Reading a minibinder interface through its substitutions

The target is UDP-4-amino-4,6-dideoxy-N-acetyl-beta-L-altrosamine N-acetyltransferase from Plesiomonas: MLKLTPMDDKHLEQVLAWRNHPDVRKNMYTTHVISYEEHSAWFSKIKHDPSYAYFIAYADIVPMGVIAFSDINPADKSASWAFYAAQPAPLKAGSLLEFYALEYAFDNLQLERLRCEVLDFNHSVIKLHQRFGFIVQDICSNHGQHQVVHLAITRTIWQEYRTVIAKKLKITL

The starting design is a minibinder of 63 residues: MIKNLSKSEIEELVEFGKKNGIKAFVFKTKDDDGDEIPALILYSDGRIEINVAKKDQIELSEV

Modelled complex:
């Protein structure tokens, strides 16, 4: 079971270290090494913004990674999300982070639809999302030399997928 | 695997779903590793979502 702990100032250094790790950074829109000053300034802007919800996910005391919701829109019950694993990546980190992110999105946030965007070369994350019930909505817009894959999942589809996936991951519902 | 899905077949599935409390039908295909992924989702209200990356494997026809 993962516990999602709201990100706070005490997490800034650890989160930055994961975000700047080459295996994480290469898959992001922003690829330069982020300074602590940039990171801190960004967090101070979003810390109290209700359209954002950032978490560190823990398996007991072990940090697994970051789960990030953005563009949370209560009017249409939608949001965007992204994740990245702690570094070095724990076993099954991607699958566990995604499972508990979807549980949080559709239970705690009461969303009807969750979106994400993935650079086209990040094949493993695109496959992971689709295996969890995301469907590719569009492939468009060059990001430099790369396209962006847009995916989305609804509450209805997650409710159909969650029990089978929980069994495969040995998660007690 | 969906190759052809006619308007009448869609209408039958939507009616079946409403009658039996099924909110969506997920029609699946496989990724390059052989794992099942969604190809098309038909919701009980008649909405259809198509996996844009796999649209050449899906045919919808008007009747």
């Amino acid at each position: 079971m993962l516990k999602l702990t709201p990100m706070d100032d005490k997490h800034l250094e650890q989160v930055l270290a994961w975000r700047n790790h080459p295996d994480v950074r290469k898959n992001m829109y922003t690829t330069h090494v982020i300074s602590y000053e940039e990171h801190s300034a960004w967090f101070s802007k979003i810390k109290h913004d209700p359209s954002y919800a950032y978490f560190i996910a823990y398996a007991d005391i072990v940090p697994m990674g970051v789960i990030a919701f953005s563009d949370i829109n209560p009017a249409d019950k939608s949001a965007s999300w992204a994740f990245y694993a702690a570094q070095p990546a724990p076993l099954k980190a991607g699958s566990l982070l995604e499972f508990y992110a979807l549980e949080y999105a559709f239970d705690n946030l009461q969303l009807e639809r969750l979106r994400c965007e993935v650079l086209d070369f990040n094949h493993s994350v695109i496959k992971l999302h689709q295996r969890f019930g995301f469907i590719v909505q569009d492939i468009c817009s060059n990001h430099g030399q790369h396209q962006v894959v847009h995916l989305a999942i609804t509450r209805t589809i997650w409710q159909e997928y969650r029990t089978v996936i929980a069994k495969k991951l040995k998660i007690t519902l | 695997m969906i190759k052809n899905l006619s308007k009448s077949e869609i209408e039958e599935l939507v009616e079946f779903g409403k009658k039996n409390g099924i909110k969506a039908f997920v029609f699946k295909t496989k990724d390059d590793d052989g794992d099942e992924i969604p190809a098309l989702i038909l919701y009980s209200d008649g909405r259809i979502e198509i996996n844009v990356a796999k649209k050449d494997q899906i045919e919808l026809s008007e009747v």

The site on the target includes strand residues Arg113, Ile135 to Ile139 and Thr154, loop residues Gly133 and Phe134, and helical residues Lys127, Gln130, Arg131, Thr156, Ile157, Glu160 and Tyr161. Throughout, residues numbered above 100 belong to the target and the others to the binder. Every structure and binding outcome here is computed, and none is measured. Each trial alters the template, meaning the best design so far, and is judged against it.

Trial 1. Does glutamate in place of Asp31 weaken or strengthen the binder's modelled grip? Prediction: it weakens it, and the template stays. Asp31, on the binder's second strand, forms a salt bridge with the target's Arg131. Glutamate finds no lasting partner, and the binder's Ile37 also loses its contact with Arg131. Since the charge is unchanged, the extra methylene probably puts the carboxylate in a less useful place.

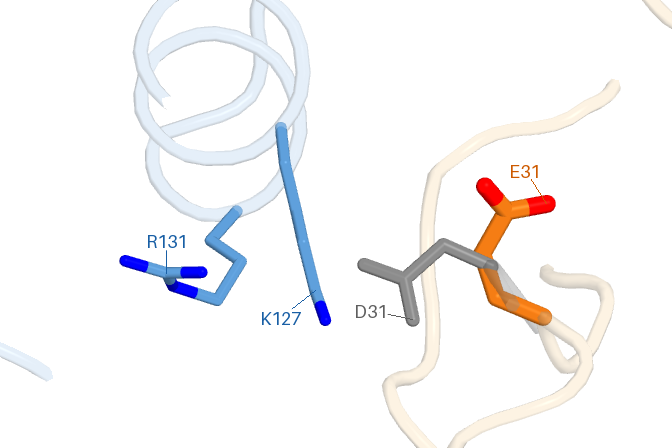
Glutamate in place of Asp31 is shown with Lys127 and Arg131, the old side chain in gray, the new in orange and the target's residues in blue. These views use one predicted model apiece and draw its polar contacts as dashes; the discussion ignores those that don't recur across predictions.

Trial 2. Would you expect histidine in place of Ile37, with serine in place of Pro38, to improve, impair or maintain binding? Prediction: they likely impair it severely. On the template's third strand, Ile37 lies against Gln130 and Arg131, while Pro38 nestles against Gln130, Gly133 and Ile135. The variant cannot be placed reliably on the target. More polar side chains may spoil this close packing, though the trial cannot divide the blame.

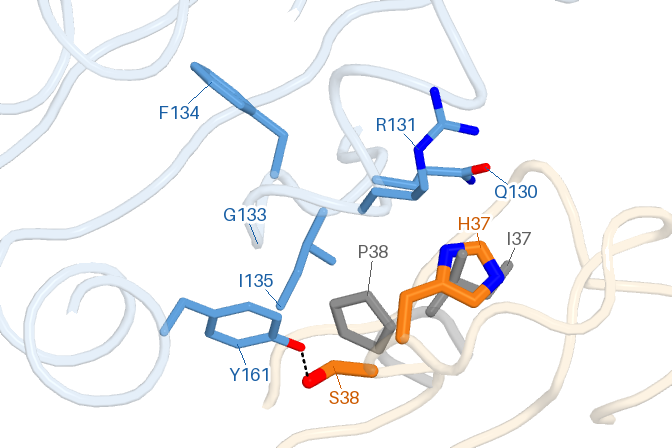
Histidine in place of Ile37 and serine in place of Pro38 appear with the target's Gln130, Arg131, Gly133 and Ile135.

Trial 3. Is the variant with methionine in place of Glu49 a stronger predicted binder than the template? Prediction: no, far weaker. Glu49, on the fourth strand, makes a salt bridge with Arg113 and rests against Ile135. With methionine, no dependable complex emerges. Methionine offers length and nonpolar surface but no charge, which suggests that the pairing with arginine matters.

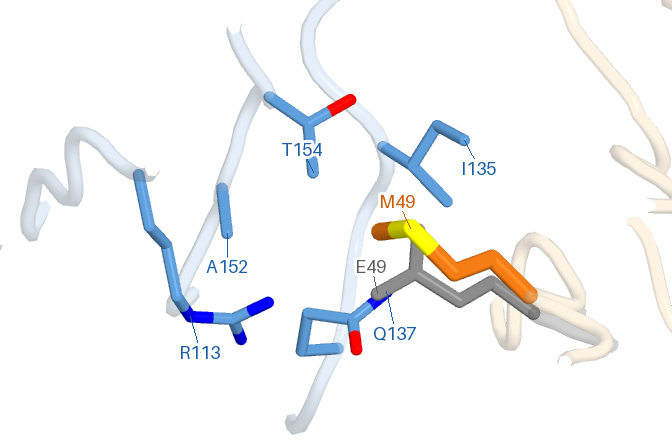
Methionine in place of Glu49 appears with the target's Arg113, Ile135 and Gln137.

Trial 4. Do threonine in place of Pro38 and methionine in place of Ile50 loosen or tighten the modelled grip? Prediction: they loosen it greatly. Thr38 keeps the Ile135 contact and hydrogen bonds to Tyr161, but gives up Gln130 and Gly133. Position 50, on the fourth strand, only grazes Ile135 and Val136 either way. Elsewhere, the binder's Val26 and Lys28 reach Glu160, while Tyr43 loses its hydrogen bond to Thr154 and its packing against Thr156 and Ile157. The binder seems to shift, gaining contacts that do not repay the losses.

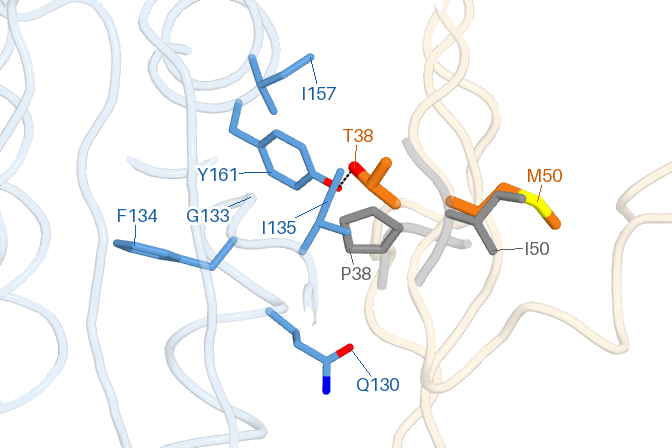
Threonine in place of Pro38 and methionine in place of Ile50 appear with the target's Gln130, Gly133, Ile135 and Tyr161.

Trial 5. Should we expect leucine in place of Ile41 to improve, impair or maintain binding? Prediction: it likely impairs it badly. Ile41, on the third strand, spans the target's Ile135 and Ile157, whereas leucine reaches only Ile157. Again Val26 and Lys28 pick up Glu160, with Lys28 also meeting Tyr161, and Tyr43 suffers the same losses as in trial 4. Leucine matches isoleucine in size, so the position of the branch appears to matter on this hydrophobic patch.

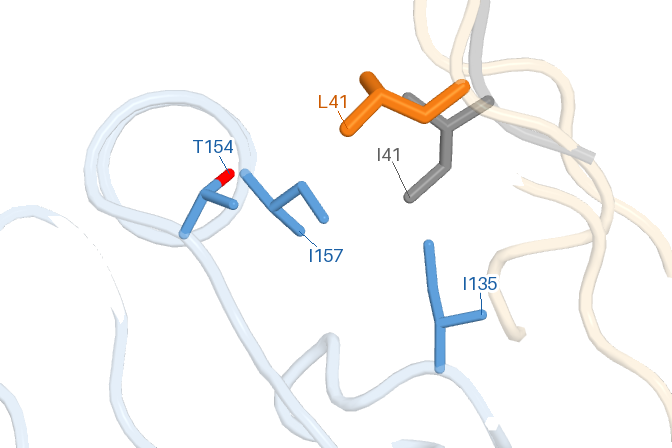
Leucine in place of Ile41 appears with the target's Ile135, Thr154 and Ile157.

Trial 6. Does arginine in place of Asp32, with isoleucine in place of Pro38, give a stronger predicted binder? Prediction: no, a much weaker one. Asp32 sits in a loop and only brushes Lys127, while Pro38 fits against Gln130, Gly133 and Ile135. The variant's position on the target is uncertain. A positive charge near lysine could hurt, as could losing the proline ring.

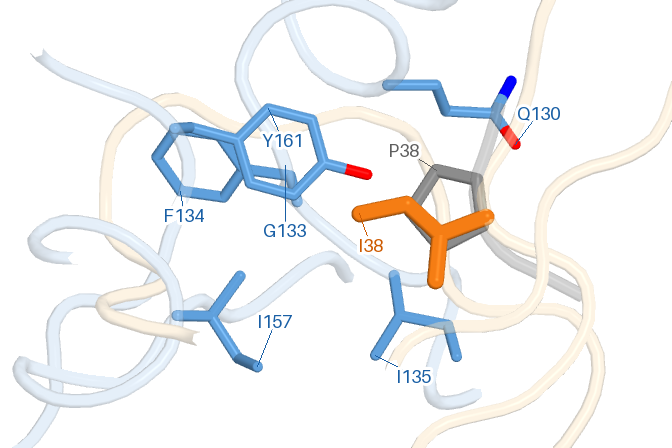
Isoleucine in place of Pro38 is laid onto the template's pose, with the target's Gln130, Gly133 and Ile135.

Trial 7. Does threonine in place of Tyr43 weaken or strengthen the computed grip? Prediction: it weakens it sharply. From the third strand, Tyr43 hydrogen bonds to Thr154 and lies across Thr154, Thr156 and Ile157. The variant yields no trustworthy arrangement. Threonine also has a hydroxyl, but presumably lacks the reach and broad surface that the aromatic ring provides.

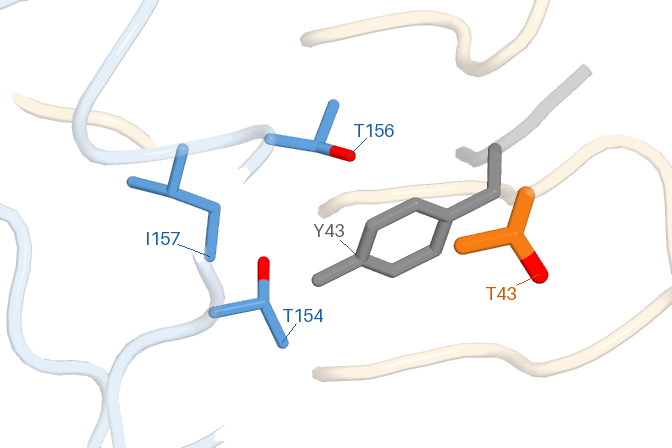
Threonine in place of Tyr43 appears with the target's Thr154, Thr156 and Ile157.

Trial 8. Will lysine in place of Glu49 improve, impair or maintain predicted binding? Prediction: it likely impairs it greatly. The salt bridge to Arg113 is no longer possible, and the binder finds no reliable seat. Repulsion between positive charges may contribute, but neutral methionine also fares badly, so the missing carboxylate is the simpler reading.

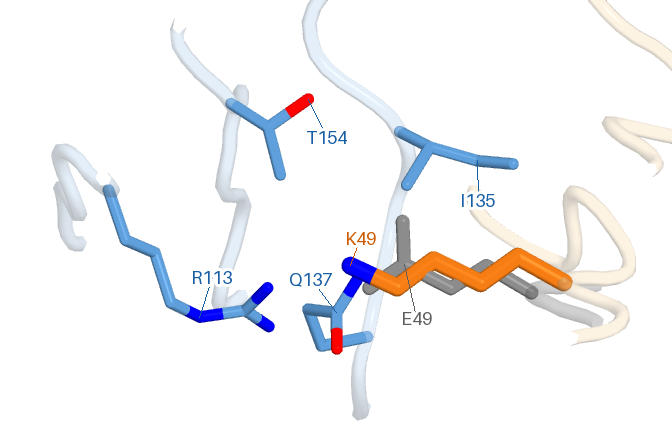
Lysine in place of Glu49 is laid onto the template's pose, with the target's Arg113, Ile135 and Gln137.

Trial 9. With alanine in place of Ile41 and asparagine in place of Glu49, is the binder expected to be stronger? Prediction: no, far weaker. The modelled complex is too uncertain to read. Alanine is probably too short to span Ile135 and Ile157, and asparagine has no charge to offer Arg113. Both positions are sensitive on their own, so either substitution might suffice.

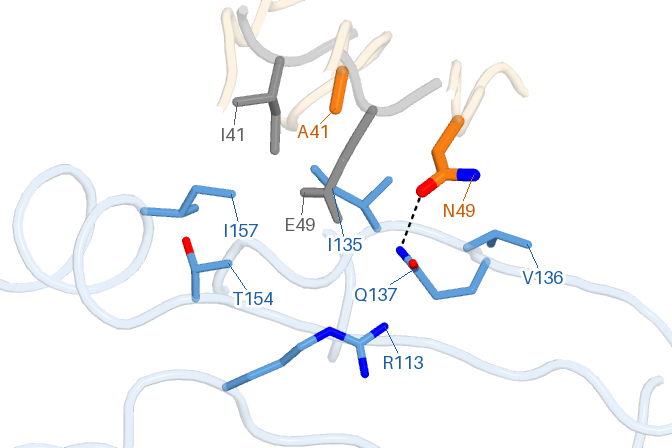
Alanine in place of Ile41 and asparagine in place of Glu49 appear with the target's Arg113, Ile135 and Ile157.

Trial 10. Does valine in place of Leu40 weaken or strengthen the modelled grip? Prediction: neither, the grip is essentially unchanged, and the template keeps leucine. Either residue merely skims Ile135 from the third strand. Neighbouring side chains on a strand point opposite ways, which may explain why position 40 tolerates a modest change while position 41 does not.

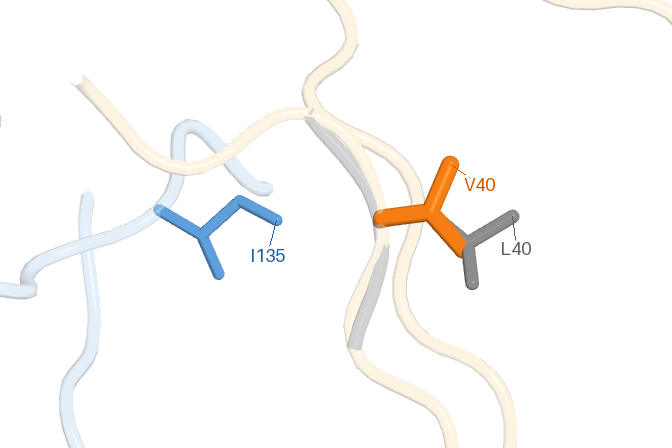
Valine in place of Leu40 appears with the target's Ile135.

Trial 11. Would you expect leucine in place of Lys28, with proline in place of Glu36, to improve, impair or maintain binding? Prediction: they likely improve it, and both enter the template. Position 28, on the second strand, only brushes Tyr161 before and after, and position 36, on the third, is just as marginal to Arg131. The contacts do not explain the gain. Proline might stiffen the backbone leading into Ile37 and Pro38, but neither substitution is tested alone.

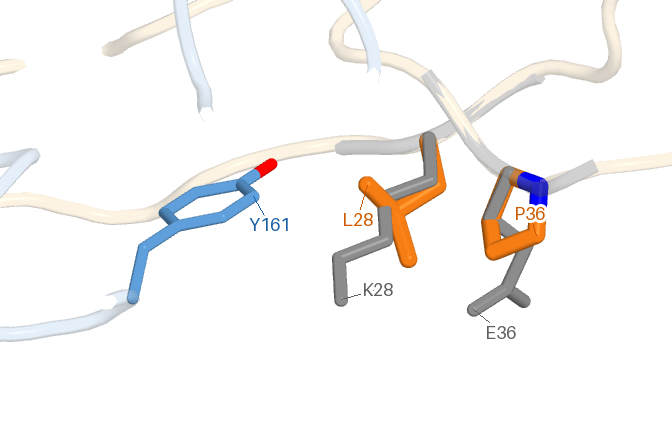
Leucine in place of Lys28 and proline in place of Glu36 appear with the target's Tyr161.

Trial 12. Is the variant with glutamate in place of Asp35 and leucine in place of Ala39 a stronger predicted binder? Prediction: yes, stronger, and it becomes the template. Both positions lie on the third strand. Glu35 still leans on Arg131 but lacks the salt bridge that aspartate makes, and position 39 hardly meets Ile135 in either form. These contacts leave the gain unexplained. Leucine may fill out the binder's own fold, though the credit belongs to the pair.

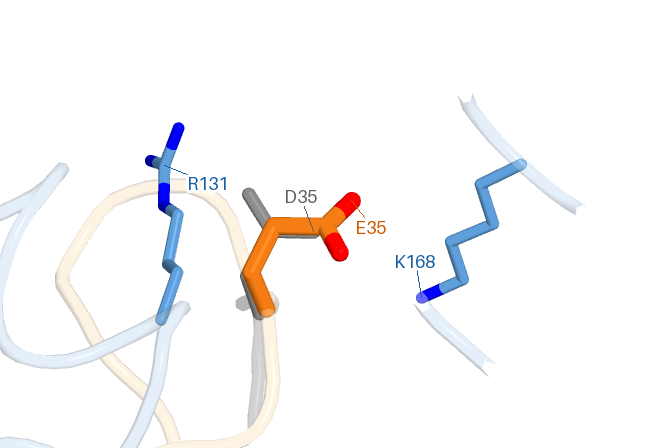
Glutamate in place of Asp35 appears with the target's Arg131 and Lys168.

Trial 13. Does methionine in place of Pro38 loosen or tighten the computed grip? Prediction: it loosens it drastically. In this template Pro38 rests against Gly133 and Ile135, and with methionine there is no convincing placement. Nonpolar character alone seems insufficient, perhaps because a long, flexible chain cannot mimic a compact ring.

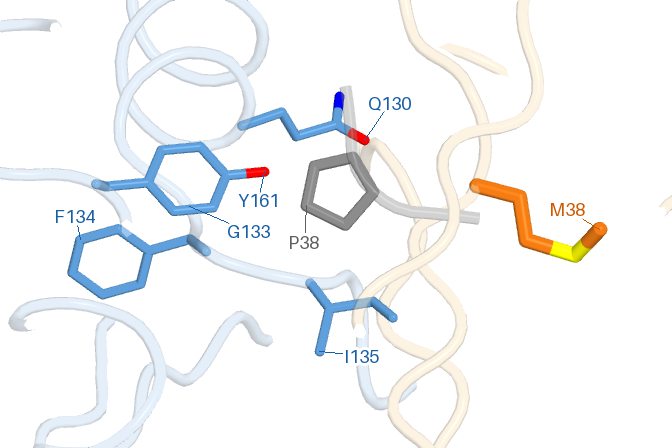
Methionine in place of Pro38 is laid onto the template's pose, with the target's Gly133, Phe134 and Ile135.

Trial 14. Will serine in place of Pro38, by itself, improve, impair or maintain predicted binding? Prediction: it likely impairs it severely. No reliable complex replaces the fit against Gly133 and Ile135. Since small serine and larger methionine both fare badly, proline's shape or its restraint on the backbone is probably what counts.

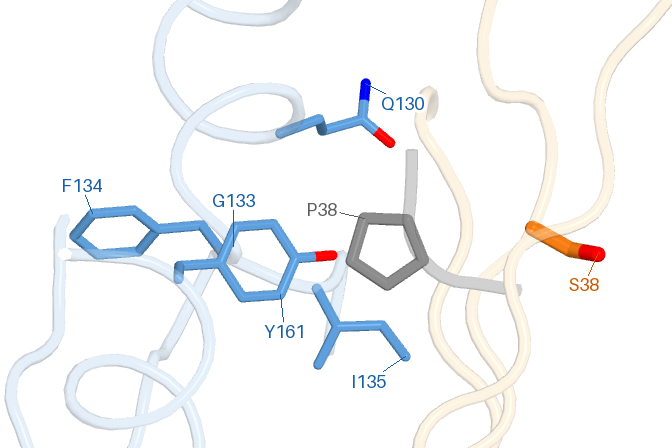
Serine in place of Pro38 is laid onto the template's pose, with the target's Gly133, Phe134 and Ile135.

Trial 15. Does leucine in place of Lys3 make a stronger predicted binder than the template? Prediction: yes, stronger, and the substitution is carried forward. Position 3 lies on the first strand, where neither residue keeps any contact with the target. The interface gives no explanation, although an indirect effect through the binder's fold is possible.

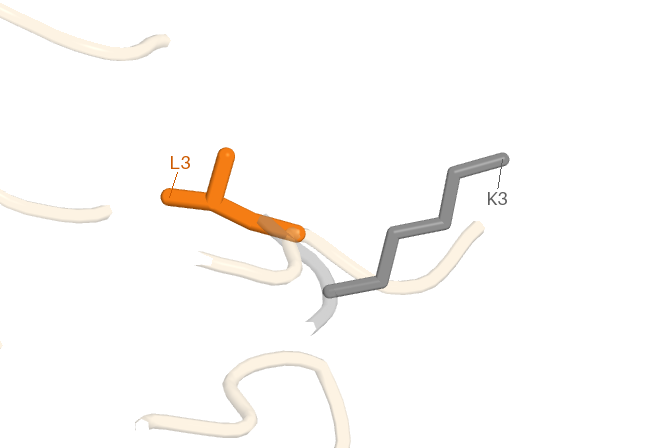
Leucine in place of Lys3 appears with no target residue near enough to draw.

Trial 16. Do tyrosine in place of Pro38 and phenylalanine in place of Val52 weaken or strengthen the modelled grip? Prediction: they weaken it greatly. Val52, in a loop, hydrogen bonds backbone to backbone with Val136 and sits against Val136 and Gln137, while Pro38 meets Gln130, Gly133 and Ile135. The variant has no well-defined position. Aromatic rings may crowd both spots, but losing proline could be enough, so phenylalanine's own effect is unknown.

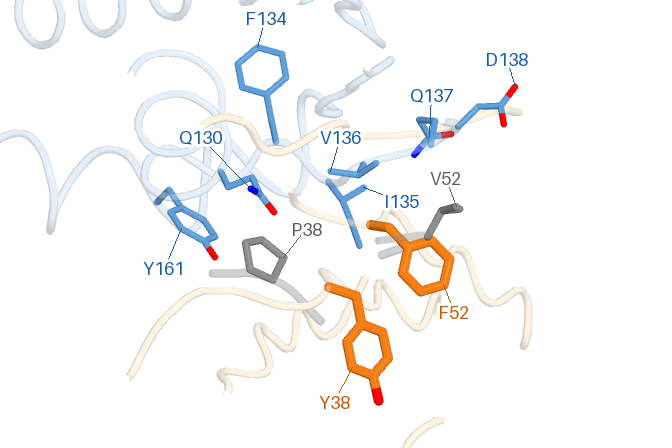
Tyrosine in place of Pro38 and phenylalanine in place of Val52 are laid onto the template's pose, with the target's Gln130, Ile135, Val136 and Gln137.

Trial 17. Should we expect threonine in place of Ala24, with serine in place of Pro38, to improve, impair or maintain binding? Prediction: they likely impair it heavily, and the template stays. Ala24, on the second strand, sits at the fringe of Thr156, Ile157 and Glu160, and Pro38 again fits against Gln130, Gly133 and Ile135. The variant cannot be seated with confidence. Trial 14 suggests that serine could account for the loss, and threonine does not rescue it.

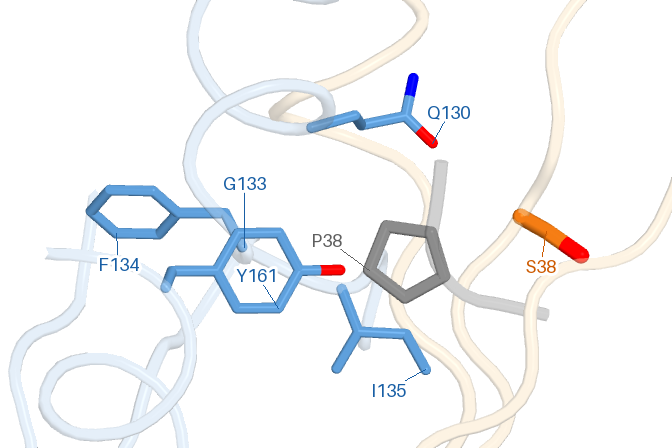
Serine in place of Pro38 is laid onto the template's pose, with the target's Gln130, Gly133 and Ile135.

The best design overall comes from trial 15: MILNLSKSEIEELVEFGKKNGIKAFVFLTKDDDGEPIPLLILYSDGRIEINVAKKDQIELSEV

It carries Leu3, Leu28, Glu35, Pro36 and Leu39, and is predicted to bind far better than the starting design. In its confidently modelled interface, Lys23 rests on Thr156, Asp33 pairs with Arg131 as well as Lys127, and Glu49 hydrogen bonds to Gln137.

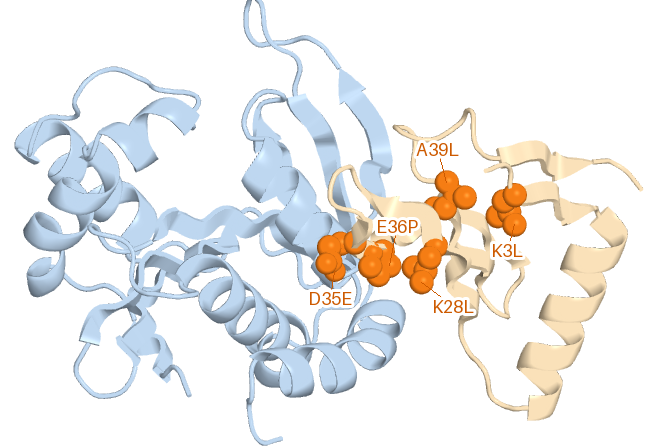
The whole final complex shows the target in pale blue and the binder in pale orange, with side chains that differ from the start as orange spheres.

What, then, does this target want from a binder? The predictions favor a closely fitted nonpolar centre, with proline at 38 against Gly133 and Ile135, isoleucine at 41 spanning Ile135 and Ile157, and tyrosine at 43 reaching Thr154. Around it they favor acidic side chains facing the target's positive charges, especially glutamate at 49 for Arg113 and aspartate at 31 for Arg131. Asp33, Ile37 and the loop from Asn51 to Ala53, with its backbone hydrogen bond to Val136, also carry the modelled interface, though no trial isolates them.

The predictions disfavor replacing Pro38, shrinking Tyr43, removing or reversing the charge at 49, and even conservative swaps at 31 and 41. They favor keeping that centre intact and making substitutions at its margins or away from the target, where the retained residues are mostly more hydrophobic than those they replace.